Side-chain replacements in a minibinder designed against a ToxN/AbiQ family toxin

Target, a type III toxin-antitoxin system toxin from the Terrabacteria group: MKVETGYIYHIKEDFFDKINDKGLMINHENGKARPTYFTIKDKEILWFIPLSSKVAKYQPIIDKKIKKYGSCKSIMISEIANKQSVILLQNAFPTLEKYIDHPHTINGAPVRVADNLKEEILENFNSLLALKKQGTNLFFPDIDKIKQIMLDELK

Starting binder, 90 residues: SPEEDREGGERFIRRLDRILGERAGSPEWQELVRRLRAALRAAAAVYEAMAAVDSDDSEELERLHDQLVAAKSALEDVIIDQLEEAERAQ

The three-helix binder met the target mainly through its third helix. The site comprised a target loop around K22, a lysine-rich helical stretch from K54 to Y69, and a second loop from G135 to D142. All structures and outcomes here came from computational prediction, not from laboratory measurement. Each mutant was made from, and compared with, the current lead, initially the starting binder. Replacements always refer to binder residues.

The first mutant was D5H+D77M. In helix 1, D5 had hydrogen-bonded to target N137, while D77 in helix 3 had formed a salt bridge with target K68 and a hydrogen bond to target Y69. The mutant was a far poorer predicted binder. H5 only grazed N137, and M77 lay against K68 and Y69 without polar bonds. Losing either carboxylate could have been responsible.

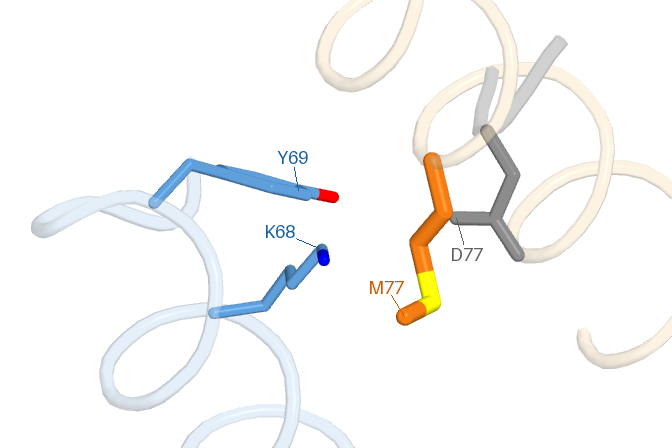
D77M beside target K68 and Y69, with the old side chain gray, the new one orange and target residues blue. Each close-up shows one of several predicted models, with close polar atoms joined by dashes; some don't hold up in repeat predictions, and the text doesn't count them.

S55N+E62F+S73E changed a loop serine at the edge of target N20 and K22, a glutamate paired with target K54 and K57, and a serine hydrogen-bonded to target K65. Together they were predicted to weaken binding greatly. No reliable pose emerged, so new contacts could not be assigned, but phenylalanine would have left the lysine pair without one of its acidic partners.

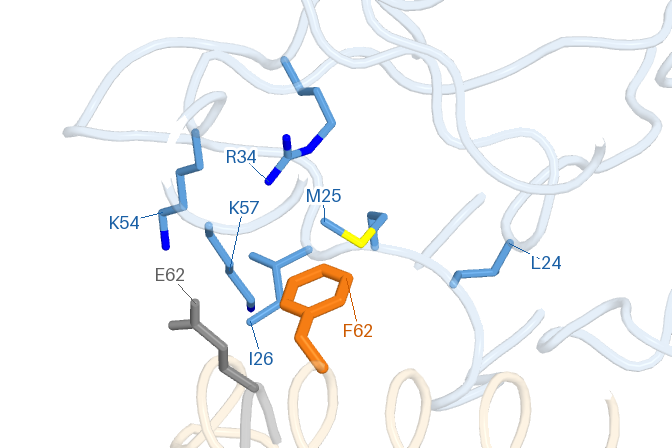
E62F, overlaid on the earlier pose, near target I26, K54 and K57.

In S1Y+A51W+K72G, S1 had bonded through its backbone to target D142, and A51 had brushed target K22. K72 had hydrogen-bonded to the backbone of target N137 and F139 while resting on L138 and F140. This mutant was predicted to bind much worse, with no dependable placement. Glycine would remove those side-chain contacts and loosen helix 3, although the added aromatic bulk may also have interfered.

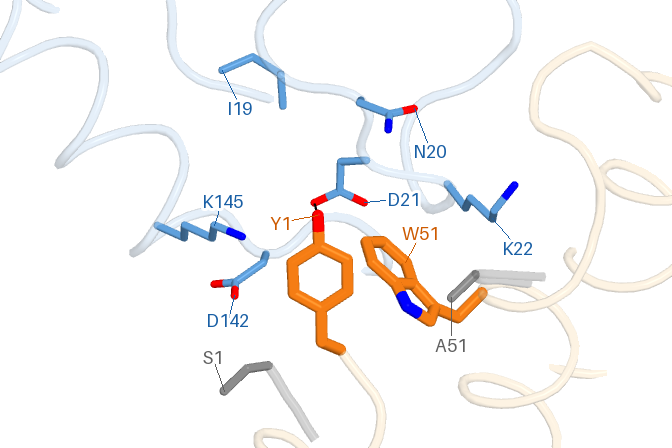
S1Y and A51W with target residues including N20, K22 and D142.

G9R+D77R placed arginines at a glycine just touching target G135 and at the aspartate bound to target K68 and Y69. The pair was predicted to diminish binding sharply, and the arrangement of the complex became uncertain. R77 may have been repelled by the target lysine, or R9 may have crowded the loop.

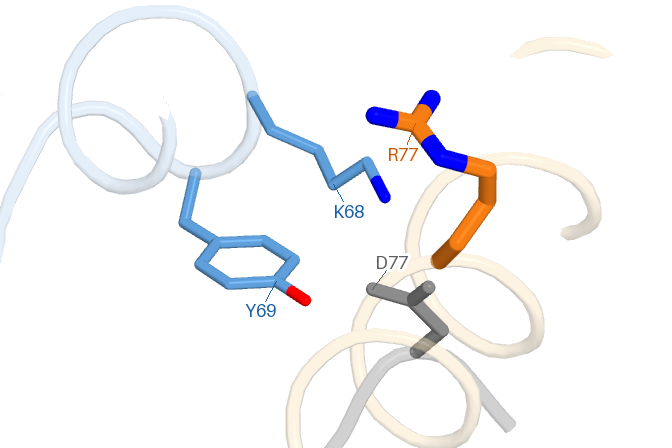
D77R, superimposed on the earlier pose, with target K68 and Y69.

S1P+F12M+M50Q altered the terminal serine bonded to target D142, a phenylalanine skimming target Q134, and a helix 2 methionine that both packed against target K22 and bonded to it through the backbone. A far poorer predicted binder resulted, without a trustworthy pose. Glutamine may have suited the hydrocarbon stem of K22 less well than methionine, but its effect was not isolated.

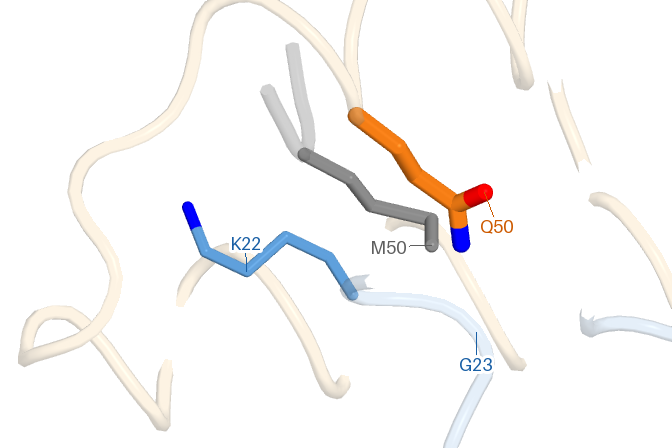
M50Q, laid onto the earlier pose, beside target K22 and G23.

Next came A51E+V69P. A51 had made slight contact with target K22, and V69 had sat against target I61 and F140. The mutant was predicted to bind far worse. Both new residues kept those neighbours, but binder Y47 lost its packing on target F140 and its bond to the F139 backbone. Proline, which cannot donate a backbone hydrogen bond, plausibly distorted helix 3 and shifted the interface.

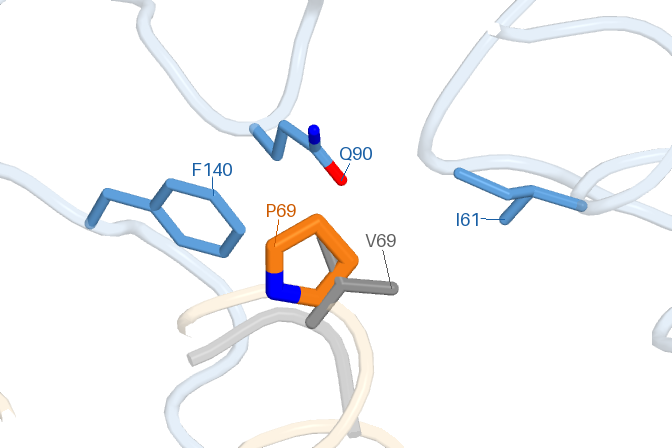
V69P among target I61, Q90 and F140.

S55F+L68P+S73D replaced the serine near target N20 and K22, a leucine resting on target F140, and the serine bonded to target K65. These replacements were predicted to weaken binding severely, and no pose could be assigned with confidence. A proline within helix 3 was again a likely cause, here also removing a hydrophobic partner of F140.

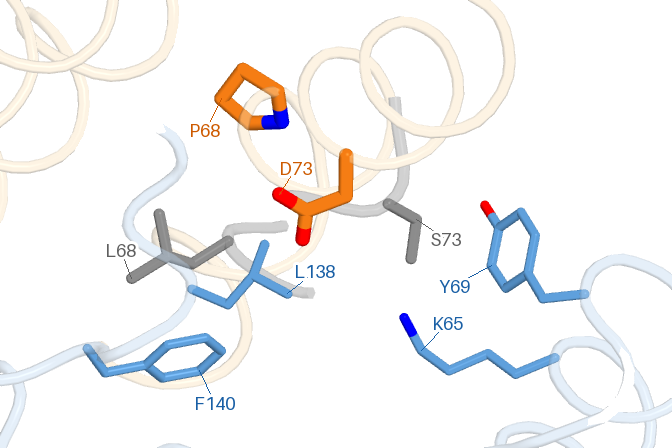
S73D and L68P, overlaid on the earlier pose, with target K65, Y69, L138 and F140.

In E22P+S58G+V69T, the loop residue E22 had lacked any persistent target contact, S58 had grazed target I26, and V69 had packed against target I61 and F140. The mutant was a better predicted binder and became the current lead. P22 stayed clear of the target, G58 remained marginal, and T69 kept I61 but no longer packed against F140. These contacts did not explain the gain, though proline may have stiffened the binder's loop.

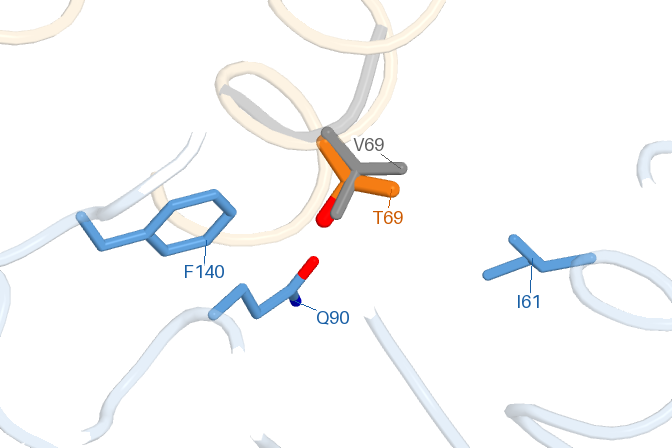
V69T with target I61, Q90 and F140.

S1N+M50W+H65I affected the serine bonded to target D142, the methionine on target K22, and a helix 3 histidine that had bonded to the K22 backbone and packed against target G23 and F140. The combination was predicted to diminish binding greatly and gave no credible pose. Tryptophan may have been too large beside K22, or branched, nonpolar isoleucine may have fitted poorly against the target backbone.

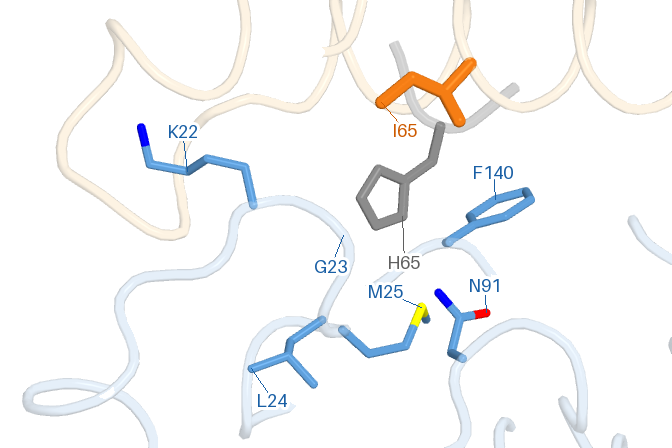
H65I, superimposed on the earlier pose, near target K22, G23, M25 and F140.

F12Y+R15I+D77E followed. In the current lead, F12 had lightly touched target Q134, R15 had bonded to that residue's backbone, and D77 had engaged target K68 and Y69. Predicted binding was essentially unchanged, and the mutant was not carried forward. Y12 remained peripheral and I15 made no lasting contact, while E77 kept the salt bridge and packed against Y69. Unlike methionine or arginine, glutamate preserved the charge at 77, which probably helped it to be tolerated.

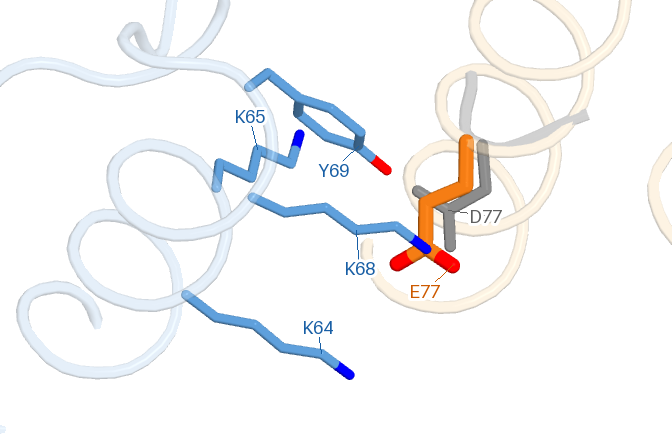
D77E near target K64, K65, K68 and Y69.

L61A+L68Y+E76L changed three helix 3 residues. L61 had rested on target K22 and I26, L68 on target F140, and E76 on target L138 while forming a salt bridge with target K65. The mutant was predicted to bind much worse, and its position on the target was unresolved. Reduced packing at 61, crowding at 68 and loss of charge at 76 were all possible causes.

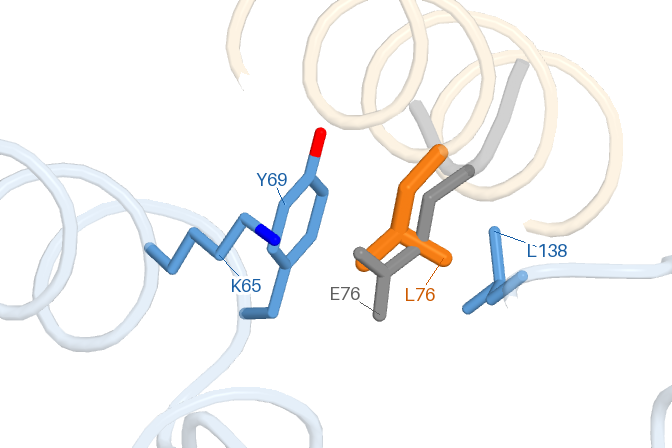
E76L with target K65, Y69 and L138.

In E4L+S55D+E62Q, E4 had lain near the like-charged target D142, S55 at the margin of target N20 and K22, and E62 in salt bridges with target K54 and K57. This was a much poorer predicted binder, lacking a reliable pose. Any relief of repulsion at position 4 was evidently insufficient. Glutamine, like phenylalanine earlier, removed the charge at 62, but both mutants had also replaced S55, so either position could have mattered.

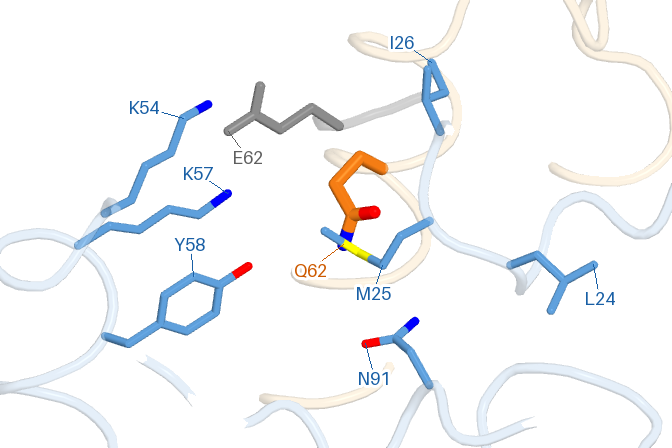
E62Q, laid onto the earlier pose, near target K54, K57 and Y58.

K72L+L75I replaced the lysine bonded to the backbone of target N137 and F139 and the leucine lying on target T136. The pair was predicted to weaken binding substantially. L72 still packed against L138 and F140 but made no hydrogen bonds, and I75 scarcely reached T136. Binder Y47 also lost its packing on F140, and M50 its bond to target K22. Hydrophobic contact at 72 seemed a poor substitute for the lysine's amino group, although I75 may have contributed.

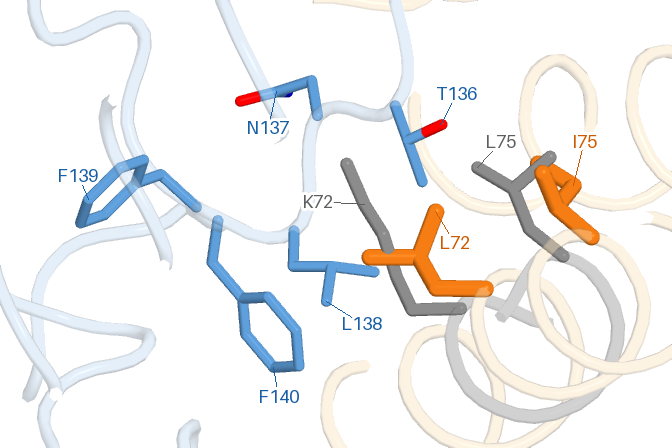
K72L and L75I along target residues T136 to F140.

R15M+L36Y changed the arginine bonded to the target Q134 backbone and a helix 2 leucine that had made no consistent target contact. It was predicted to boost binding and became the current lead. M15 had no stable contact, but Y36 hydrogen-bonded to target T136. Binder G9 also gained a backbone-to-backbone bond with target G135, and F12 settled against Q134. The longer, hydroxyl-bearing tyrosine probably helped secure this loop, though it was never tested alone.

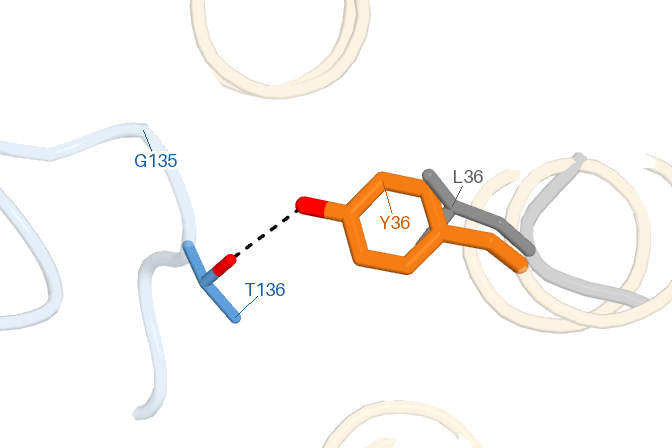
L36Y beside target G135 and T136.

In L40V+H65N+I79A, L40 had stood apart from the target, H65 had contacted target K22, G23 and F140, and I79 had packed against target T136. The mutant was predicted to bind better and became the current lead. V40 remained out of contact, N65 retained only F140, and A79 still met T136. Binder T69 exchanged its packing on target I61 for a hydrogen bond to Q90, and F12 reached target G135. Smaller side chains may have let the binder reseat, outweighing a lost salt bridge from D77 to target K68 and the approach of binder R35 to that lysine.

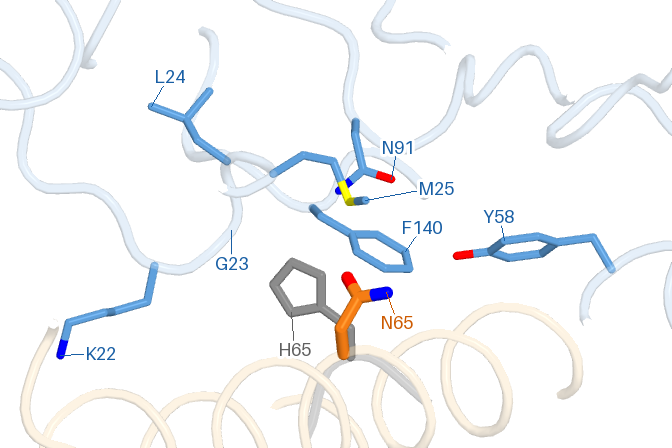
H65N with target residues including K22, G23, N91 and F140.

E4D+Y47H+A79P altered the acid near target D142, the helix 2 tyrosine that had packed against target F140 and bonded to the F139 and F140 backbone, and the alanine on target T136. It was predicted to diminish binding markedly and was not kept. D4 still faced a like charge, H47 kept the packing without the hydrogen bonds, and P79 lost T136. Histidine was probably too short to replace the tyrosine hydroxyl, and proline may have disturbed helix 3.

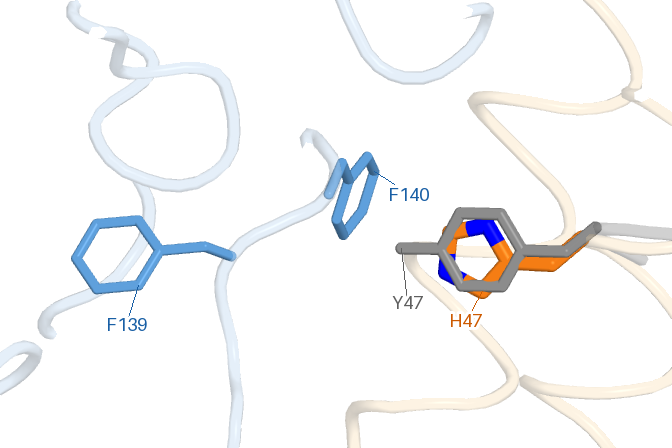
Y47H beside target F139 and F140.

The best design carried E22P+S58G+V69T, R15M+L36Y and L40V+H65N+I79A. It was a far better predicted binder than the starting sequence, with a confidently modelled interface.

Final binder: SPEEDREGGERFIRMLDRILGPRAGSPEWQELVRRYRAAVRAAAAVYEAMAAVDSDDGEELERLNDQLTAAKSALEDVAIDQLEEAERAQ

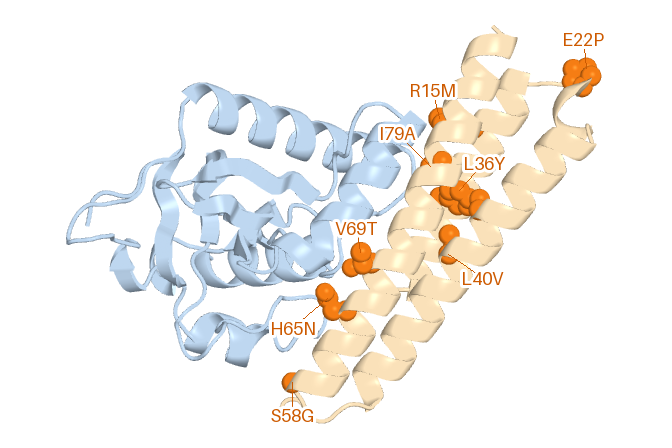
The final complex, with the target pale blue, the binder pale orange and side chains differing from the start as orange spheres.

Because replacements were always combined, preferences at single positions remained inferences. Above all, the predictions favored a binder that held the target loop from Q134 to F140 through both hydrogen bonds and packing. Binder Y47 and K72 supplied long donors to its backbone, Y36 a hydroxyl to T136, and L68 and L75 hydrophobic cover. In helix 1, D5 bonded to the loop, F12 lay against it, and G9 allowed a close backbone approach.

The target's lysines favored acids, with binder E62 and D66 facing K54 or K57, and E76 and D77 facing K65, which also accepted the small polar S73 as a partner. Target K22 was covered by the medium-sized hydrophobic M50 and L61. Compact side chains suited binder positions 65, 69 and 79, namely asparagine, threonine and alanine. The predictions disfavored mutants that put proline within helix 3, removed the charge at 62, 76 or 77, lost the backbone-binding groups at 47 or 72, or placed tryptophan beside target K22.